# Mutating a helical minibinder against ATP synthase subunit delta

The target is ATP synthase subunit delta from Bacteroidota, possibly a single domain of it. Its binding site is mostly helical and combines hydrophobic residues, including Met33, Ile37, Leu44 and Val65, with charged ones, including Glu29, Asp30, Glu40, Asp43 and Arg64.

All structures and binding effects here are computed, and would have to be confirmed by experiment.

Target sequence: MSTSRIASRYSKSLIDMATTSGKLDAIKEDMEMVAAICAESQDLRNLLKNPIVKSKDKIAVLNRVFSGTDTTTQEFIAYLTDKRRENELPNVASQYISTYNEIKGIASATVVSATPLSEDPMGKMKTYVSSLLSIKDIELNNVVDPSIIGGVIVKHEDRLLDKSVSKELREIRKQLIYN

Starting binder sequence: DSDRERLRKKLKRAYLIKLEILKEIRKEMRKYKGDPSRMKTLKMEARILIDVLEILDRMIEEAAQ

Predicted structure:
Amino acid sequence: MSTSRIASRYSKSLIDMATTSGKLDAIKEDMEMVAAICAESQDLRNLLKNPIVKSKDKIAVLNRVFSGTDTTTQEFIAYLTDKRRENELPNVASQYISTYNEIKGIASATVVSATPLSEDPMGKMKTYVSSLLSIKDIELNNVVDPSIIGGVIVKHEDRLLDKSVSKELREIRKQLIYN
Amino acid sequence: DSDRERLRKKLKRAYLIKLEILKEIRKEMRKYKGDPSRMKTLKMEARILIDVLEILDRMIEEAAQ
């Protein structure tokens, strides 16, 4: 069974619990913490995948590591660990955040440019990409790649929007700067 | 804006709780100096909590932007 299918089932369950209890935002904040900590601590990842450590002992450690999160979050992590699926915790957190963003109408896109974009061009690019994709709220990340030729590249869900970048960006800059 | 401030406060609270837990683990490490198995577990937990403190500190900085 694919790990993404397992994470999807548990993530959906957590979304349902959070929605029913009115805690969707609070648990999203917790999942950001969980995702970051799992991604950046090798020792935690080693604990999560260690089959010899008893579920009770893992739960005790995880309660300490994720203390300060919502009670629902801690209960969910304990439940996942009792089911011996704690190794899926990073994937569950990622999936929760992704589903949360879909619910809130928040999309993300990556803008690849030859040089770093400052705050003002980033704001104008956000408006442009939002309009291009017909999305109200969008989170932009700027990735610098000096090797790109001409303008910027916009990626959304692995789609490239390269064709419209240089000309449309110049026109938008003209309009926004002189208005 | 208020979402960022709410997150920053949650992260700070989590950071302070982890500091207190780490102090207790260091106290336990002194108590169990002669028990290699217990000491190994305590050291593992301490390493994880130190990682968490560093991660939370970075996230607090990011949320303050």

The 65-residue binder meets the site with two helices. Each round compares one mutation in the binder with the reference, the best design up to that point.

## 1. Lys10 to Tyr

Lys10, in binder helix 1, forms salt bridges with target Glu29 and Asp30, hydrogen-bonds to the Ala26 backbone and rests against Met33. Its mutation to Tyr is predicted to be harmless, and the starting design remains the reference.

The tyrosine lies against Glu29 and Met33 and hydrogen-bonds to Asp30. Both salt bridges disappear, but gains elsewhere, including one between binder Glu28 and target Arg64, may compensate.

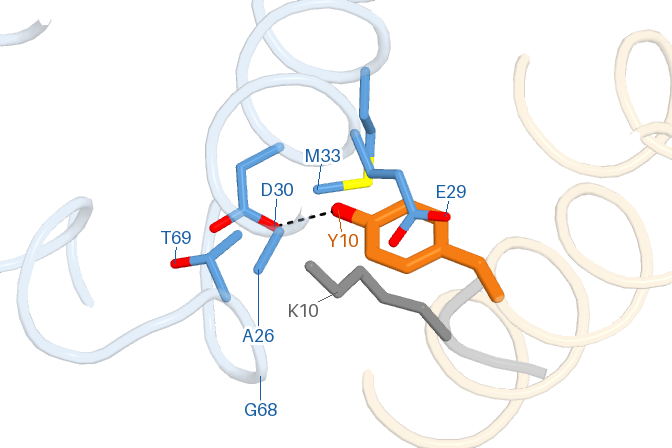
Lys10 to Tyr, with the old side chain in gray, the new one in orange and target residues, including Ala26, Glu29, Asp30 and Met33, in blue. In every panel, a dashed line is a polar contact in that particular model; some don't hold up in repeat predictions, and the text doesn't count them.

## 2. Leu11 to Met

Leu11, in helix 1, touches target Met33. Methionine here is predicted to be helpful, and this variant becomes the reference.

Met11 keeps the same partner, while binder Met59 loses touch with Met33. A flexible, unbranched chain may fit this spot better, although the contacts alone do not explain the gain.

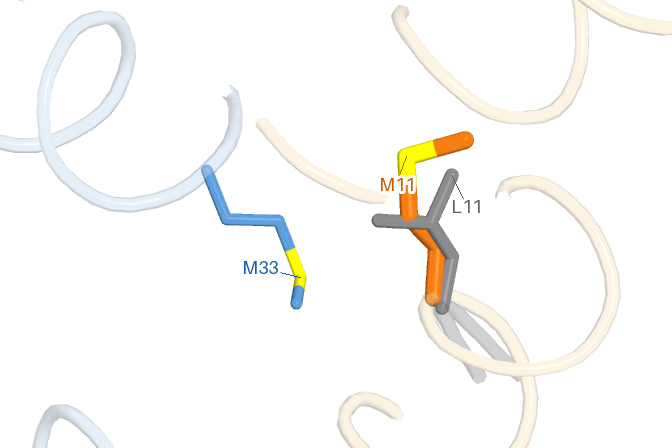
Leu11 to Met, beside target Met33.

## 3. Val52 to Ile

Val52, in helix 2, sits against target Ile37. The prediction for isoleucine is very harmful, so valine stays.

Ile52 reaches both Ile37 and Val65, but binder Lys18 loses its hydrogen bond to the side chain of target Ser67. The extra carbon may crowd an already snug fit.

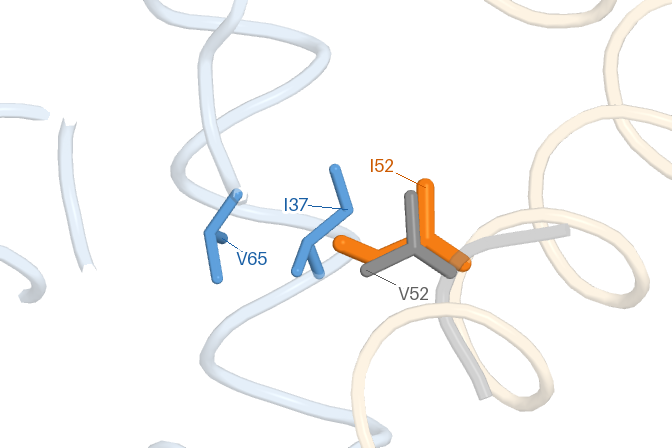
Val52 to Ile, with target Ile37 and Val65.

## 4. Lys10 to Tyr, with Met11

In the Met11 reference, Lys10 still pairs with target Glu29 and Asp30 and contacts Ala26 and Met33. Tyrosine is now predicted to be very harmful and is not kept.

Tyr10 makes the same contacts as in round 1, again without the salt bridges. This time binder Lys18 loses hydrogen bonds to both the target Val65 backbone and Ser67, and no new salt bridge appears elsewhere. The cost of removing the lysine seems to depend on its surroundings.

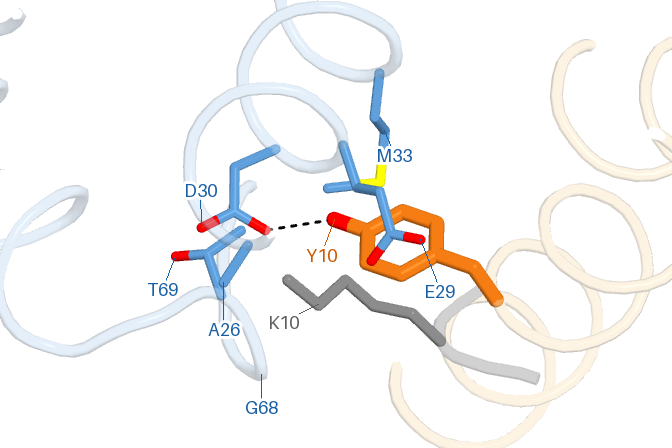
Lys10 to Tyr, facing target Ala26, Glu29, Asp30 and Met33.

## 5. Arg58 to Ala

Arg58, in helix 2, forms a salt bridge with target Glu40. Shortening it to alanine is predicted to be strongly harmful, and the reference is unchanged.

Ala58 has no lasting contact with the target. Binder Ile48 gains a contact with target Leu47, but this apparently cannot replace the charge pair.

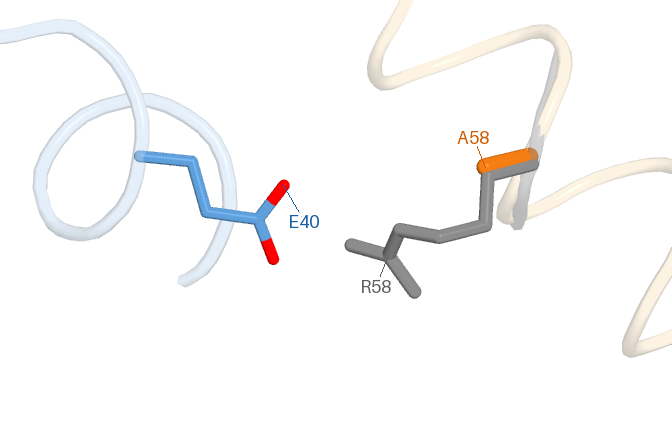
Arg58 to Ala, near target Glu40.

## 6. Leu49 to Ile

Leu49, in helix 2, only grazes target Arg64 and Val65. Isoleucine is predicted to be helpful, giving a new reference that carries Met11 and Ile49.

Ile49 settles against Val65. Branching closer to the backbone probably places its hydrophobic bulk where that valine can meet it, with no increase in size.

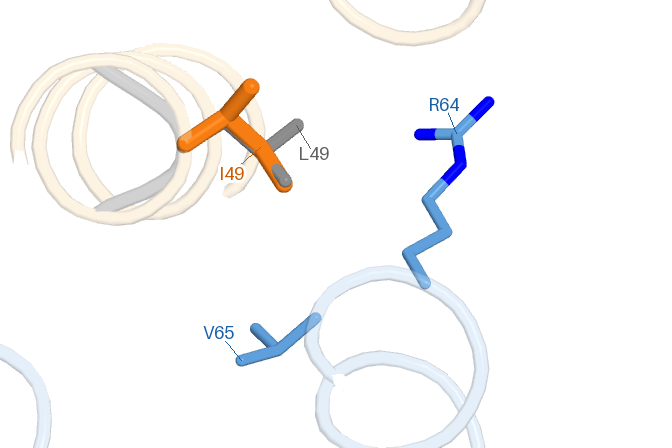
Leu49 to Ile, with target Arg64 and Val65.

## 7. Lys10 to Tyr, with Met11 and Ile49

Lys10 retains its salt bridges to target Glu29 and Asp30 and its contacts with Ala26 and Met33. In this background, tyrosine is predicted to be very harmful, and lysine stays.

Tyr10 again gives up both charge pairs. Binder Leu7 also loses target Glu29, Met11 loses Met33, and Lys18 loses a hydrogen bond to Ser67. The ring may unsettle helix 1 in a way that only the starting design can offset.

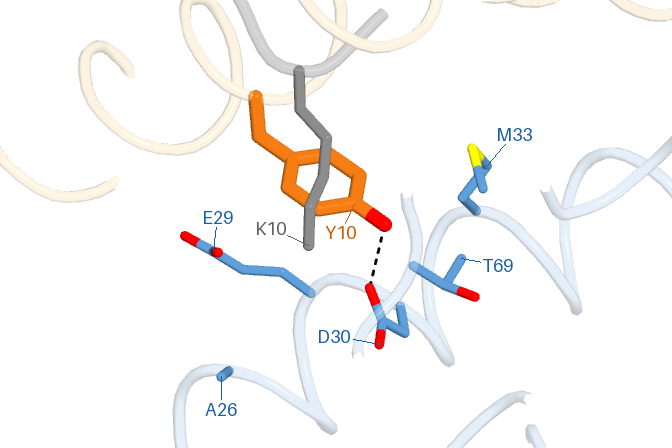
Lys10 to Tyr, among target Ala26, Glu29, Asp30 and Met33.

## 8. Leu7 to Arg

Leu7, in helix 1, leans on target Glu29. The mutation to arginine is predicted to be harmful and is dropped.

Arg7 keeps that contact and adds a salt bridge to Glu32, but approaches the target's positive Lys28. Binder Asp3 also comes near target Glu29, while Lys10 loses Ala26 and both Lys10 and Met11 lose Met33. Repulsion and lost contacts probably outweigh the new pair.

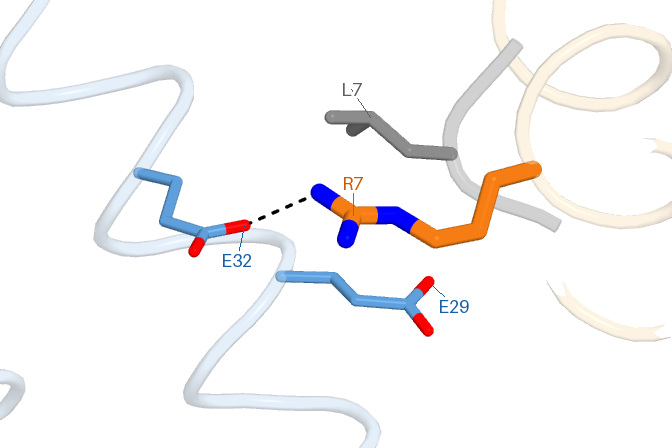
Leu7 to Arg, near target Glu29 and Glu32.

## 9. Ser37 to Tyr

Ser37, in binder helix 2, makes no stable contact with the target. Tyrosine is predicted to be harmless but brings no clear gain, so it is not carried forward.

The ring merely brushes target Asp57, and binder Glu24 gains a salt bridge to target Arg64. Position 37 appears too peripheral to matter much.

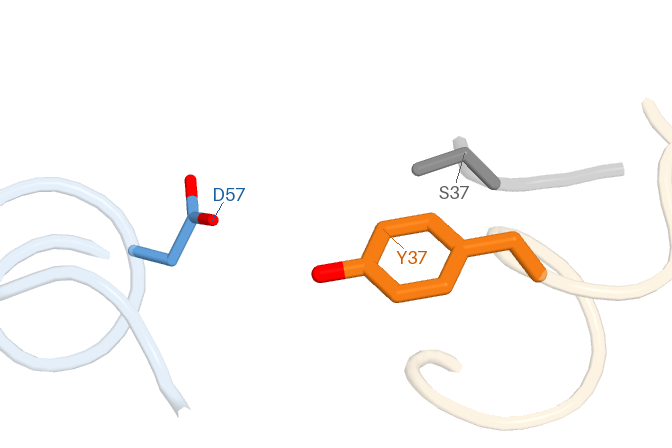
Ser37 to Tyr, near target Asp57.

## 10. Pro36 to Glu

Pro36, also in helix 2, has no persistent partner on the target. Glutamate is likewise predicted to be harmless, leaving the reference as it is.

Glu36 finds no partner either, which probably explains why so different a side chain has so little effect.

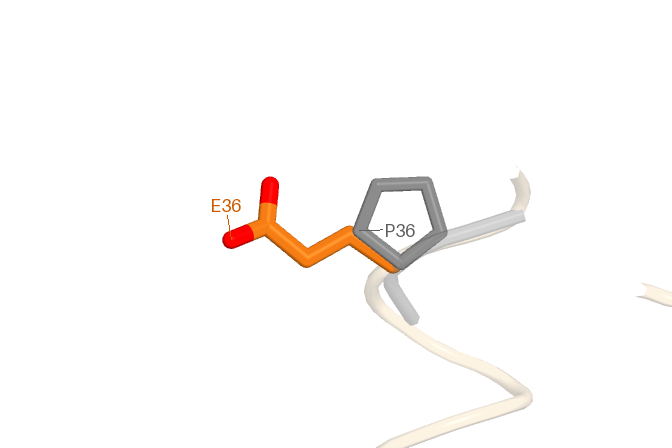
Pro36 to Glu, with no target residue close enough to be drawn.

## 11. Met59 to Lys

Met59, in helix 2, covers target Ala36. Lysine is predicted to be harmful, and methionine is retained.

Lys59 only skims Ala36 and Glu40. It seems to surrender a hydrophobic contact without forming a salt bridge in return, despite the acid nearby.

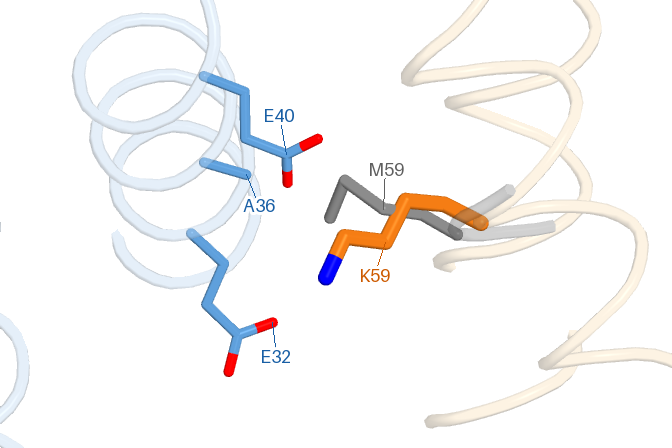
Met59 to Lys, with target Glu32, Ala36 and Glu40.

## 12. Glu45 to Ala

Glu45, in helix 2, lies against target Val61 and forms a salt bridge with Arg64. For alanine the predicted effect is very harmful, so the reference stands.

Ala45 touches both residues but cannot pair with the arginine's charge. Distant contacts also go, including that of binder Ile55 with target Ile37, suggesting that the salt bridge helps position the whole binder.

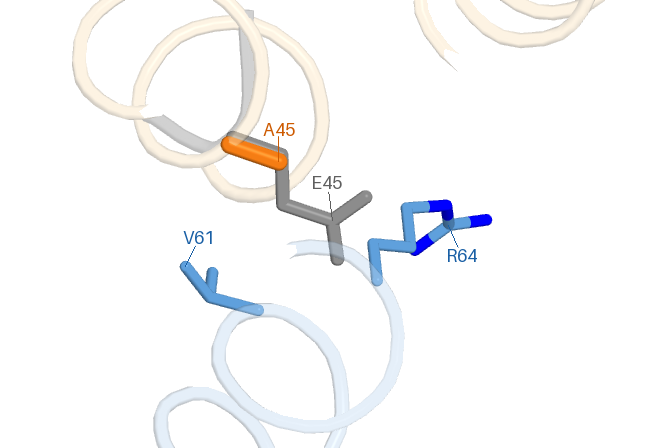
Glu45 to Ala, with target Val61 and Arg64 and the old binder laid onto the new pose.

## 13. Ile55 to Lys

Ile55, in helix 2, nestles against target Ala36, Ile37 and Glu40. Lysine is predicted to be strongly harmful and is discarded.

Lys55 still touches Ala36 and Glu40, without a salt bridge, and loses Ile37. Binder Leu7 and Lys10 shed contacts too. A charged chain is probably a poor substitute for isoleucine on this largely hydrophobic patch.

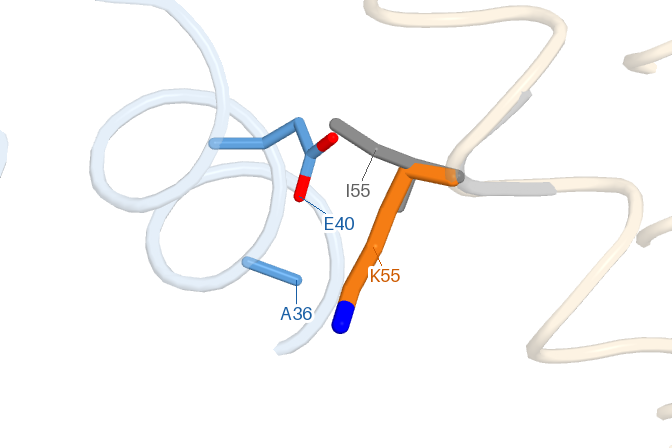
Ile55 to Lys, with target Ala36 and Glu40 and the old binder laid onto the new pose.

## 14. Ile48 to Met

Ile48, in helix 2, contacts target Asp43, Leu44 and Val65. Methionine is predicted to be harmful, so isoleucine remains.

Met48 keeps these partners and also reaches Leu47 and Val61. However, binder Arg47 stops packing against target Asp43, and Ile49 loses Val65. The longer chain may extend its reach at its neighbors' expense.

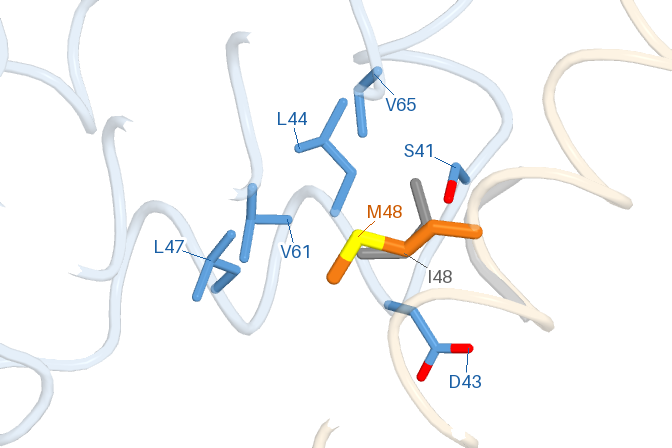
Ile48 to Met, among target Asp43, Leu44, Leu47, Val61 and Val65.

## 15. Ile48 to His

With Ile48 still set against target Asp43, Leu44 and Val65, the next mutation is to histidine. It is predicted to be very harmful and is not adopted.

The modelled binding arrangement is too uncertain to assign contacts. A rigid, polar ring may be ill suited to this mostly hydrophobic spot, and both mutations at position 48 suggest a preference for a compact, branched side chain.

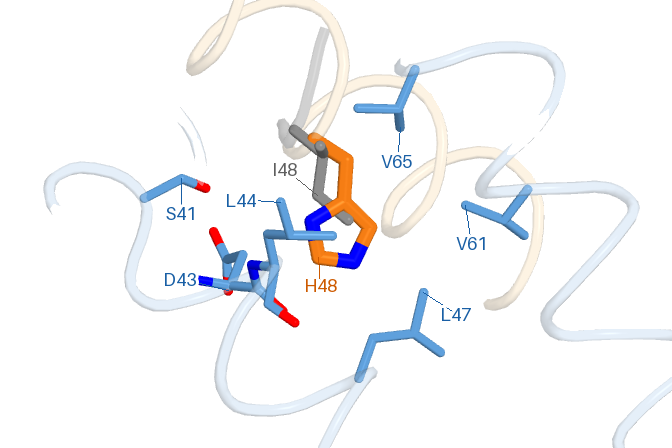
Ile48 to His, with the variant laid onto the earlier design's pose near target Asp43, Leu44 and Val65.

## The resulting design and what the target favors

The best design is the round 6 reference, which combines Leu11 to Met with Leu49 to Ile. It is predicted to be much better than the starting binder, and its interface is modelled with confidence.

Final binder sequence: DSDRERLRKKMKRAYLIKLEILKEIRKEMRKYKGDPSRMKTLKMEARIIIDVLEILDRMIEEAAQ

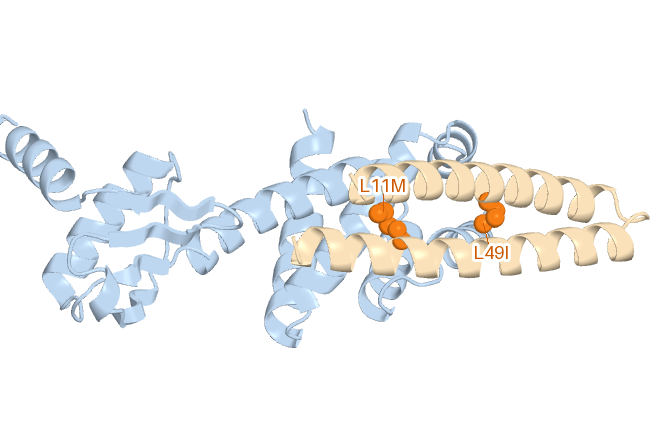
The final complex, with the target in pale blue, the binder in pale orange and the side chains that differ from the start as orange spheres.

The predictions favor closely fitted hydrophobic side chains supported by specific charge pairs. On the binder, Met11 suits target Met33, Ile48 and Ile49 suit the patch around Leu44 and Val65, and Val52, Ile55 and Met59 suit the surface at Ala36 and Ile37.

For charge, they favor binder Lys10 facing target Glu29 and Asp30, Arg58 facing Glu40, and Glu45 facing Arg64. Binder Arg6, Lys18 and Arg47 also make polar contacts in the model, but their importance is untested. Binder positions 36 and 37 tolerate the mutations tried.

The predictions argue against removing those tested salt bridges, placing positive charge at binder positions 7, 55 or 59, enlarging Val52, or putting a longer or polar side chain at position 48. Reaching more target residues is not in itself a predicted gain, especially when neighboring contacts are lost.